User: The target is a FeoA family protein from Fusobacterium, possibly a single domain of it: MVVPLAFAEQNKYFTIKNINSSSREKITLAEKGICTGNKICLIKNTSDNFIVKIGQCQYVIGFGFARNIMVEC
The starting binder is an antibody Fv: VH: EVQLQQSGAELVKPGASVKLSCKASGYTFTDYLMHWVKQRPGQGLEWIGLILPAKGYAYYNEKFKTRATLTVDKSSSTAYMQLSSLTSEDSAVYYCARSDITDENWALDVWGTGTTVTVSS VL: QIVLTQSPALMAASPGEKVTITCSVSSSLNDDDLHWYQQKSETSPKPWIYGASNLASGVPIRFSGSGSGTSYSLTISSLEAEDAATYYCQQHYSLPLTFGGGTKLEIK

Here is the predicted structure of the unmutated complex.
């Protein structure tokens, strides 16, 4: 099942299937290593702040980015 | 034919709780998000929250988070919203509405029939 | 939270007139994150325009949507009597999801 990262189970790694966003937004995410084929983990989320882990790095992204990152559950 | 059939009108006392239902038919229940929206007369539309039926995960508007609970029963394709500690401010029509989980725009493409809740006083 | 301000709140227009309804947004959105709904008296809202400019199924071509960032509009090129309704904009960019206050459109 492919779902937005915003609805992924916390503290599990999932493979990014695609990113439903503009080319500009894709570039911003790719600079953090958030791109198709990579593994991502949702550590914690509030209503609009999503703490994500890629490799050894953690980032905070907004809901608009988190709902556009599609992962395979 | 896709339908969201909501439960009948509720007349309740202040301080009580109400549990509203929204039965889905004509589509795969677990493939869509279910949202809940409040409409008071003259006040427009207010988003309460949403639930992903496949996982049972919910997001809430902070205004409702301490009093509202969203649940689903996958076997009956039914979504529920329980609202507690009711006041006159809760008198409204409550809608369920779905959105396609894979659609990047998340338009609320089908709305339920609405349930009128009246808090007496 | 993102506040959507619709203008005007109430308007009346004659059949055949061009009507424009606006939705001002407190923070810049992605274009795909702004939707419009039509609601007639005593009925549920209906999807009308999604992603700022895409007409929902069954919506007459006299309707159009435009805008980006913080300013969006819904336009009816030639008003019909059946277009009398309340129109709401909605954003999906940030939680909580929010709606505009609505624009009630009446026929003179």
């Amino acid at each position: 099942m492919v779902v937005p990262l915003a609805f992924a189970e916390q503290n599990k790694y999932f493979t990014i299937k695609n990113i439903n966003s503009s080319s500009r937004e894709k570039i911003t995410l790719a600079e953090k290593g958030i791109c198709t084929g990579n593994k991502i983990c949702l550590i914690k989320n509030t209503s609009d702040n999503f703490i994500v882990k890629i490799g050894q790095c953690q980032y905070v992204i907004g809901f608009g980015f988190a709902r556009n990152i599609m992962v395979e559950c | 034919e896709v339908q969201l059939q909501q439960s009948g009108a509720e007349l309740v006392k202040p301080g009580a709780s109400v549990k509203l239902s929204c039965k889905a038919s004509g589509y795969t229940f677990t493939d869509y998000l279910m949202h809940w929206v409040k409409q008071r007369p003259g006040q427009g539309l207010e988003w309460i929250g949403l639930i992903l039926p496949a996982k049972g995960y919910a997001y809430y508007n902070e205004k409702f988070k301490t009093r509202a609970t969203l649940t689903v029963d996958k076997s009956s394709s039914t979504a529920y919203m329980q609202l507690s500690s009711l006041t006159s401010e809760d008198s409204a029509v409550y809608y369920c509405a779905r959105s396609d989980i894979t659609d990047e725009n998340w338009a609320l493409d089908v709305w339920g029939t609405g349930t009128t809740v009246t808090v007496s006083s | 939270q993102i506040v959507l301000t619709q203008s005007p709140a109430l308007m009346a227009a004659s059949p055949g007139e061009k009507v424009t309804i606006t939705c001002s947004v407190s923070s810049s959105l992605n274009d795909d994150d702004l939707h419009w709904y039509q609601q007639k008296s005593e009925t549920s809202p209906k999807p009308w325009i999604y992603g700022a400019s895409n007409l929902a199924s069954g919506v007459p071509i006299r309707f159009s949507g435009s805008g980006s960032g913080t300013s969006y509009s819904l336009t009816i090129s030639s008003l019909e009597a059946e277009d009398a309704a309340t129109y709401y904009c909605q954003q999906h960019y940030s939680l909580p999801l929010t709606f505009g206050g609505g624009t009630k459109l009446e026929i003179k």
How does it sit on the target?

Reply: All structures and outcomes here are computed, and none has been checked by experiment. Numbering runs sequentially along each chain; binder residues are marked VH or VL, and unmarked ones are the target's.

VH L33, L50, L52, Y57, Y59 and W106 surround the target's helical F7, and VH Y59 also hydrogen-bonds to N45 and the A6 backbone. In CDR-L3, VL S94 and the VL L95 backbone hydrogen-bond to D48 in a target loop. R67 forms a salt bridge with VL D33.

User: Could VH K55L strengthen binding in the first round?

Reply: Yes, it is predicted to boost binding. The lysine in CDR-H2 only grazes C73, whereas leucine packs against M1 and V3, although VH A54 lets go of M1. A nonpolar side chain probably suits this hydrophobic stretch of strand. The substitution is carried forward.

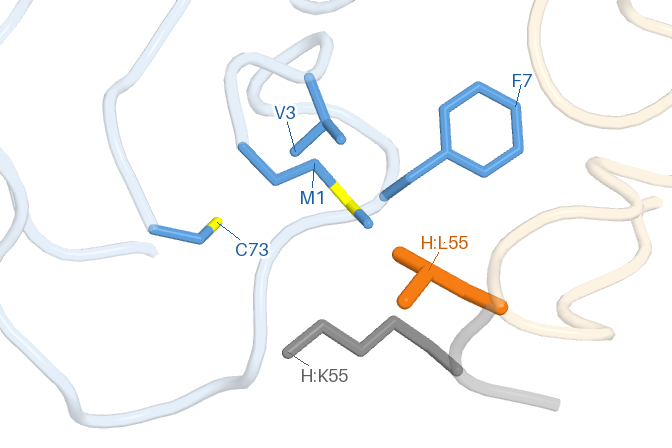
VH K55L with target M1, V3, F7 and C73, showing the old side chain in gray, the new one in orange and the target's residues in blue. These views use one predicted model apiece and draw its polar contacts as dashes; a bond that most other predictions lack is treated as absent in the text.

User: Is the VH I101P variant predicted to be the better binder?

Reply: No, it is predicted to be worse, so isoleucine stays. Either residue at this CDR-H3 position rests on P4. The losses come elsewhere: VH Y59 parts from N45 and F50, and VL Y93 loses its backbone hydrogen bond to G64. The local contact does not explain those shifts.

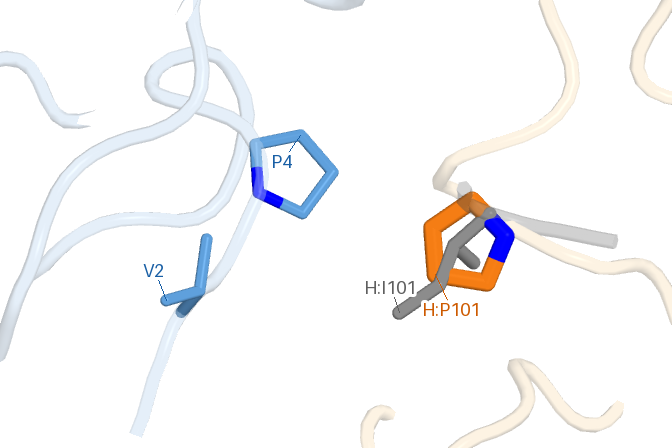
VH I101P with target V2 and P4.

User: True or false: VL L95M binds less tightly than the best design so far.

Reply: True, it is predicted to bind far less tightly and is dropped. Leucine nestles against S47 and F63 while its backbone bonds to D48. With methionine, no reliable bound arrangement emerges, so there are no new contacts to compare. The site may favor a branched side chain over a longer, flexible one.

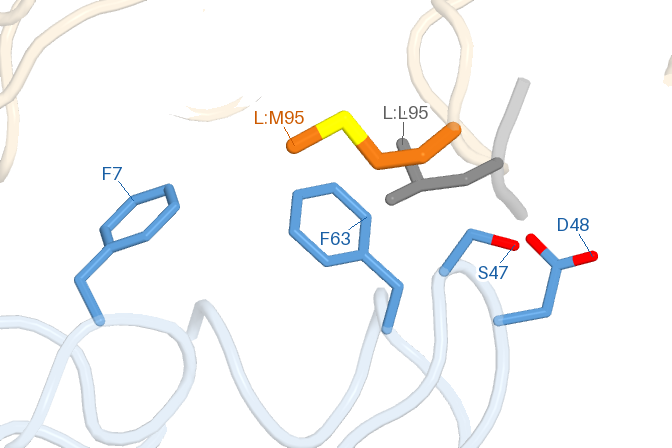
VL L95M with target F7, S47, D48 and F63.

User: Consider VH Y59K. Does it raise, lower or preserve binding?

Reply: It lowers predicted binding, and tyrosine stays. The tyrosine in CDR-H2 lies against A6, F7 and F50 and hydrogen-bonds to N45 and the A6 backbone. Lysine retains only the F7 contact. A positive charge may be unwelcome in this largely nonpolar spot.

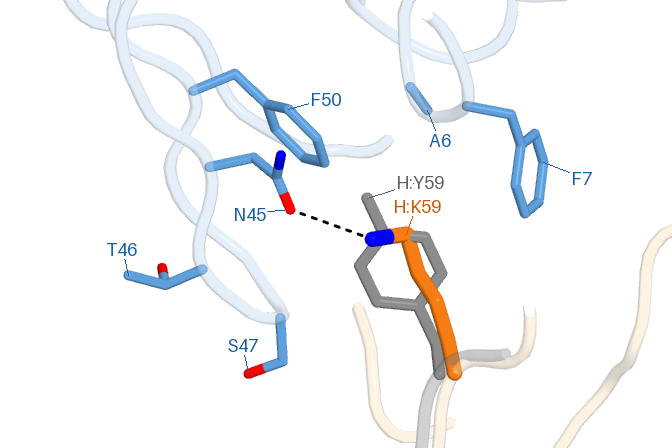
VH Y59K with target A6, F7, N45 and F50.

User: Is VH L52Y harmful or helpful?

Reply: Helpful, according to the prediction. Leucine at this CDR-H2 position touches only F7, while tyrosine spans F7 and V3. The larger ring plausibly covers more of the hydrophobic patch. VL L95 also settles against D48, though VH E104 loses a backbone hydrogen bond to R67. The best design so far becomes VH L52Y/K55L.

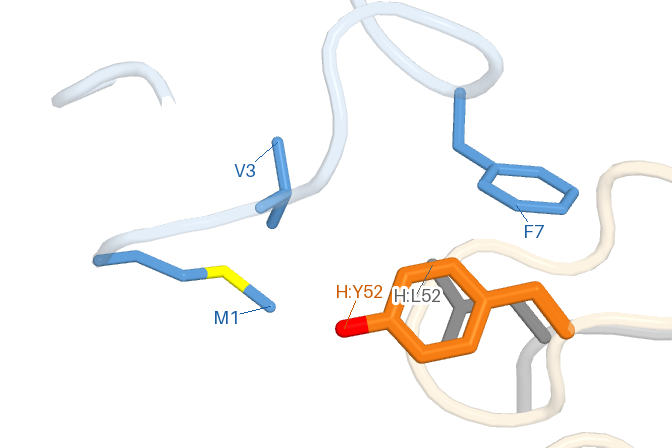
VH L52Y with target M1, V3 and F7.

User: Could VH L33E improve binding?

Reply: No, predicted binding stays about level, and leucine is retained. Glutamate in CDR-H1 keeps the F7 contact and adds a salt bridge to R67. But VL D33 and VL H92 lose their bonds to that arginine, and VL S94 its bond to D48. The new charge pair seems to replace an existing one.

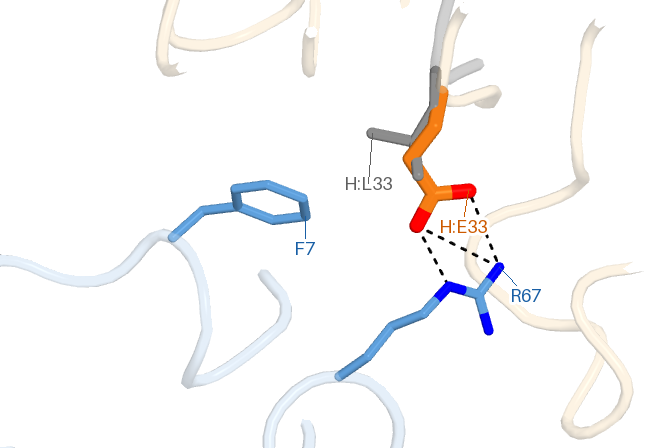
VH L33E with target F7 and R67.

User: Is VH T102S expected to give a better binder?

Reply: No, it is predicted to be comparable and is not adopted. Threonine and serine alike just brush N20 from CDR-H3, so the missing methyl group probably has little to do there.

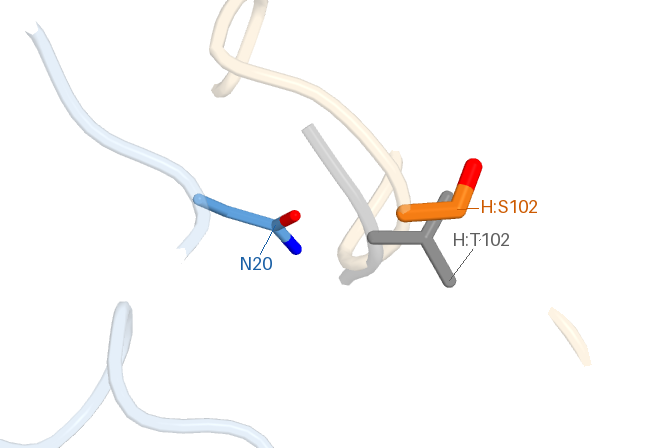
VH T102S with target N20.

User: True or false: VL L95I weakens binding relative to the best design so far.

Reply: False; predicted binding is roughly equal, and leucine stays. Isoleucine no longer packs against D48, but it keeps the backbone hydrogen bond to it and the contacts with S47 and F63. Set beside methionine, this suggests that shape matters here as well as hydrophobicity.

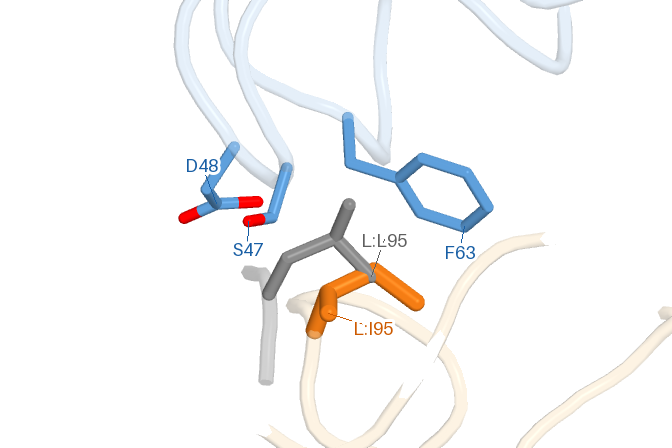
VL L95I with target S47, D48 and F63.

User: What does VH Y59R do to binding?

Reply: It lowers predicted binding sharply and is discarded. Arginine still reaches F50 and the A6 backbone, but gives up the packing on F7 and the hydrogen bond to N45. As with lysine, the likely trouble is a long, charged side chain among aromatic rings.

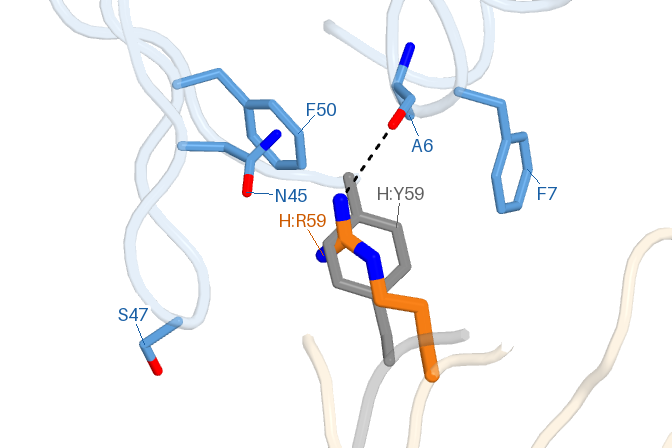
VH Y59R with target A6, F7, N45 and F50.

User: Does VL S94T help or harm?

Reply: It harms predicted binding, so serine stays. Serine hydrogen-bonds to D48, whereas threonine merely skims F63, and neighboring VL L95 also loses its hold on D48. Threonine still has a hydroxyl, so its extra bulk may be what disturbs the fit between the two loops.

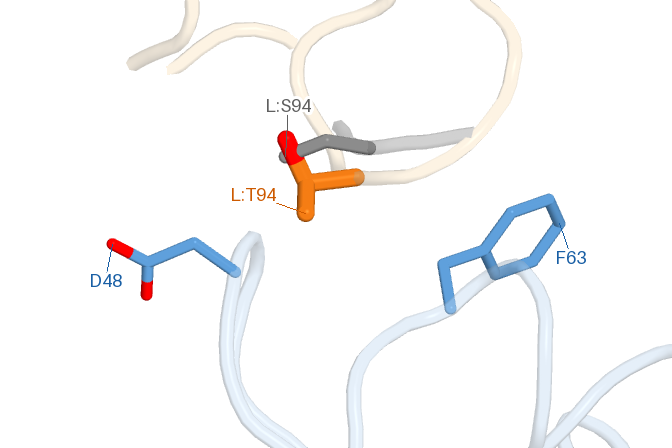
VL S94T with target D48 and F63.

User: Could VL D31H tighten binding?

Reply: No, binding is expected to stay level, and the substitution is set aside. In this comparison the CDR-L1 aspartate only glances off S22 and R24, and histidine makes no lasting contact with the target. Little seems to depend on this edge position.

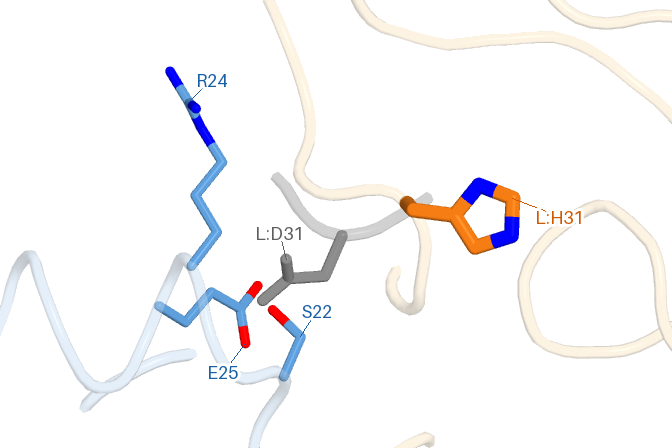
VL D31H with target S22, R24 and E25.

User: Does VH Y59I come out as the better binder?

Reply: No, it is predicted to be comparable, so tyrosine remains. Isoleucine holds on to F7 but loses F50 and the hydrogen bonds to A6 and N45. Elsewhere, VH E104 gains a bond to R67 and VL N30 one to E25. Tyrosine's hydrogen bonds therefore look dispensable, which points to charge as the problem with lysine and arginine.

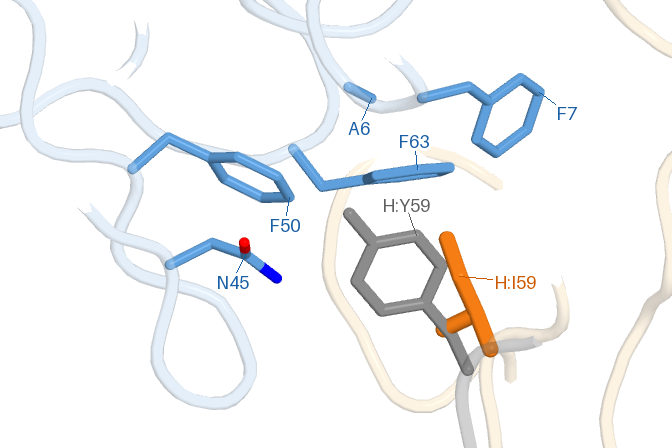
VH Y59I with target A6, F7, N45, F50 and F63.

User: True or false: VL S94E binds less tightly than the best design so far.

Reply: True, the modelled binding is weaker, and serine is kept. Glutamate hardly reaches F63, and both it and VL L95 lose contact with D48. Repulsion between carboxylates could contribute, but neutral threonine causes the same losses, so size may be the shared cause.

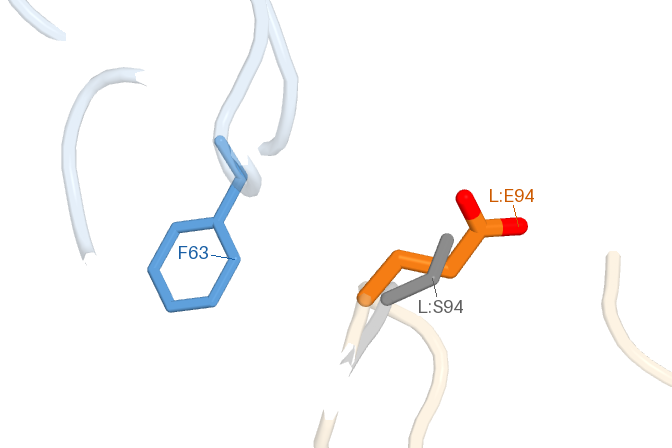
VL S94E with target F63, with the old binder laid onto the new pose.

User: Consider VH Y57K. Does binding rise, fall or hold?

Reply: It rises substantially in the prediction. Tyrosine and lysine both lean on F7 from CDR-H2, which lysine can do with its hydrocarbon stem. VH L55 picks up V3 and VH Y59 packs against N45, while VH E104 leaves S21. These modest changes do not account for so large a gain. VH L52Y/K55L/Y57K is now the best design so far.

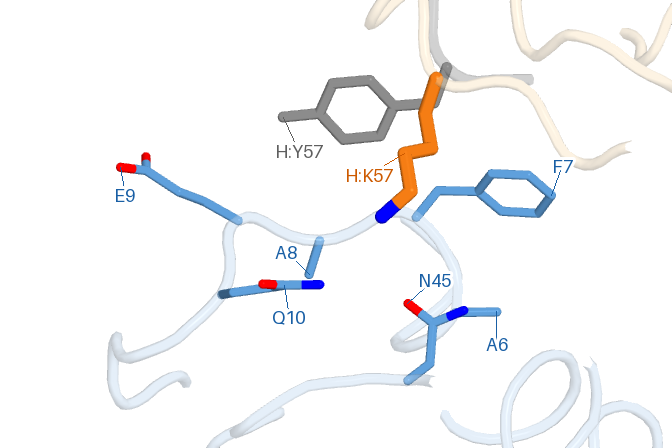
VH Y57K with target A6, F7, E9, Q10 and N45.

User: On this background, is VH I101P harmful or helpful?

Reply: Neither, by the prediction, and isoleucine stays. Proline again takes over the contact with P4. This time VH Y59 keeps its hydrogen bond to N45, though not its packing there, and VH K57 gains a bond to the A6 backbone. Proline's cost seems to depend on the surrounding residues.

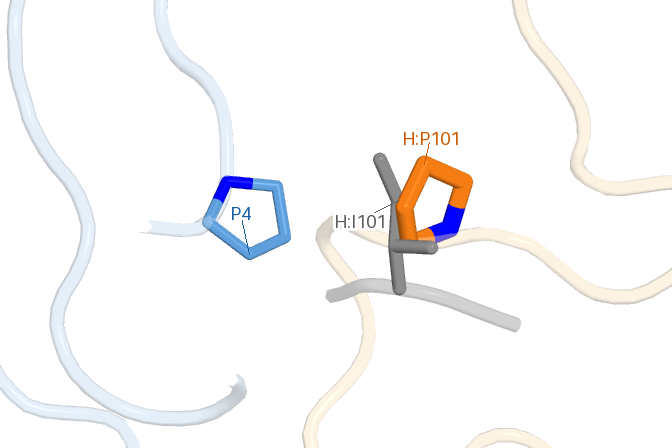
VH I101P with target P4.

User: Could VH L33E boost binding with VH K57 in place?

Reply: No, it is predicted to reduce binding and is left out. Glutamate still touches F7 as leucine does, and it again forms a salt bridge with R67, now joined by hydrogen bonds from VH S99 and the VH D100 backbone. VL D33 and VL H92 lose the arginine once more. Drawing R67 from VL to VH appears to be an even trade at best.

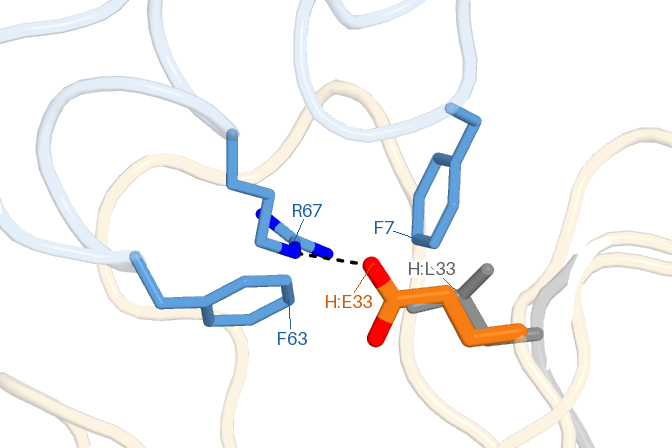
VH L33E with target F7, F63 and R67.

User: Is the VH D103V variant predicted to bind better?

Reply: No, it is predicted to bind about as well, so aspartate stays. The CDR-H3 aspartate rests against N20, while valine has no stable partner on the target, and VH E104 regains a backbone bond to R67. The N20 contact seems to contribute little.

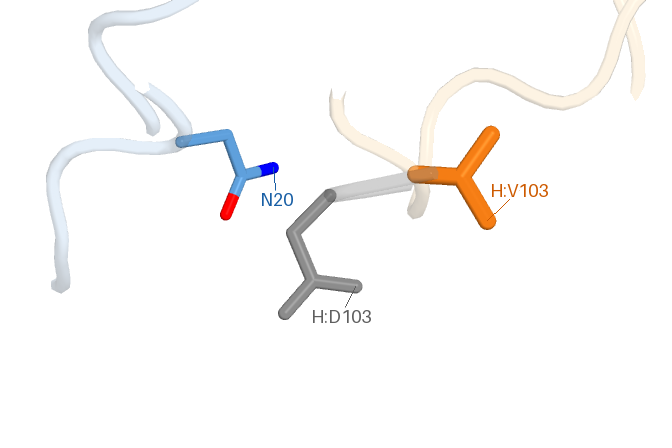
VH D103V with target N20.

User: Which design is best overall?

Reply: VH L52Y/K55L/Y57K, with VL unchanged. It is predicted to bind far better than the starting design, and its interface is modelled with confidence.
Its sequence is: VH: EVQLQQSGAELVKPGASVKLSCKASGYTFTDYLMHWVKQRPGQGLEWIGLIYPALGKAYYNEKFKTRATLTVDKSSSTAYMQLSSLTSEDSAVYYCARSDITDENWALDVWGTGTTVTVSS VL: QIVLTQSPALMAASPGEKVTITCSVSSSLNDDDLHWYQQKSETSPKPWIYGASNLASGVPIRFSGSGSGTSYSLTISSLEAEDAATYYCQQHYSLPLTFGGGTKLEIK

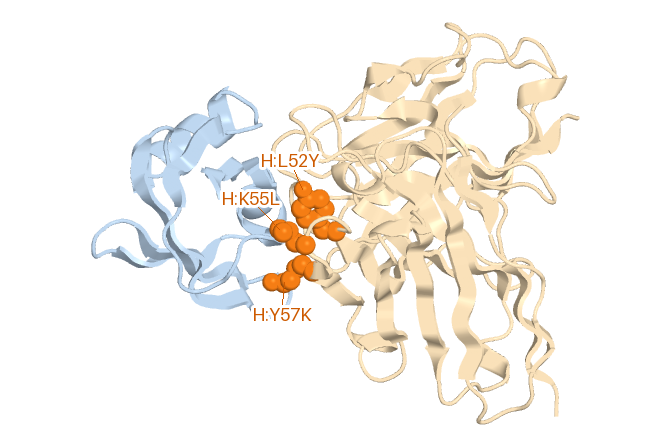
The whole final complex, with the target in pale blue, the binder in pale orange and the side chains that differ from the start as orange spheres.

User: What does this target want from a binder?

Reply: The predictions favor hydrophobic cover over M1, V3 and F7, with tyrosine at VH 52 and leucine at VH 55. They strongly favor lysine over tyrosine at VH 57, for reasons the contacts leave open. Nearby VH 59 does best uncharged, as tyrosine or isoleucine.

At the D48 loop, they favor a small serine at VL 94 and a branched leucine or isoleucine at VL 95, against S47 and F63. R67 is well served by VL D33 and VL H92, with VH 33 left as leucine. The substitutions tried at VH 102, VH 103 and VL 31, facing the region around N20 and S22, make little difference.

The predictions argue against lysine or arginine at VH 59, threonine or glutamate at VL 94, and methionine at VL 95. Glutamate at VH 33 and proline at VH 101 are neutral or costly, depending on the background.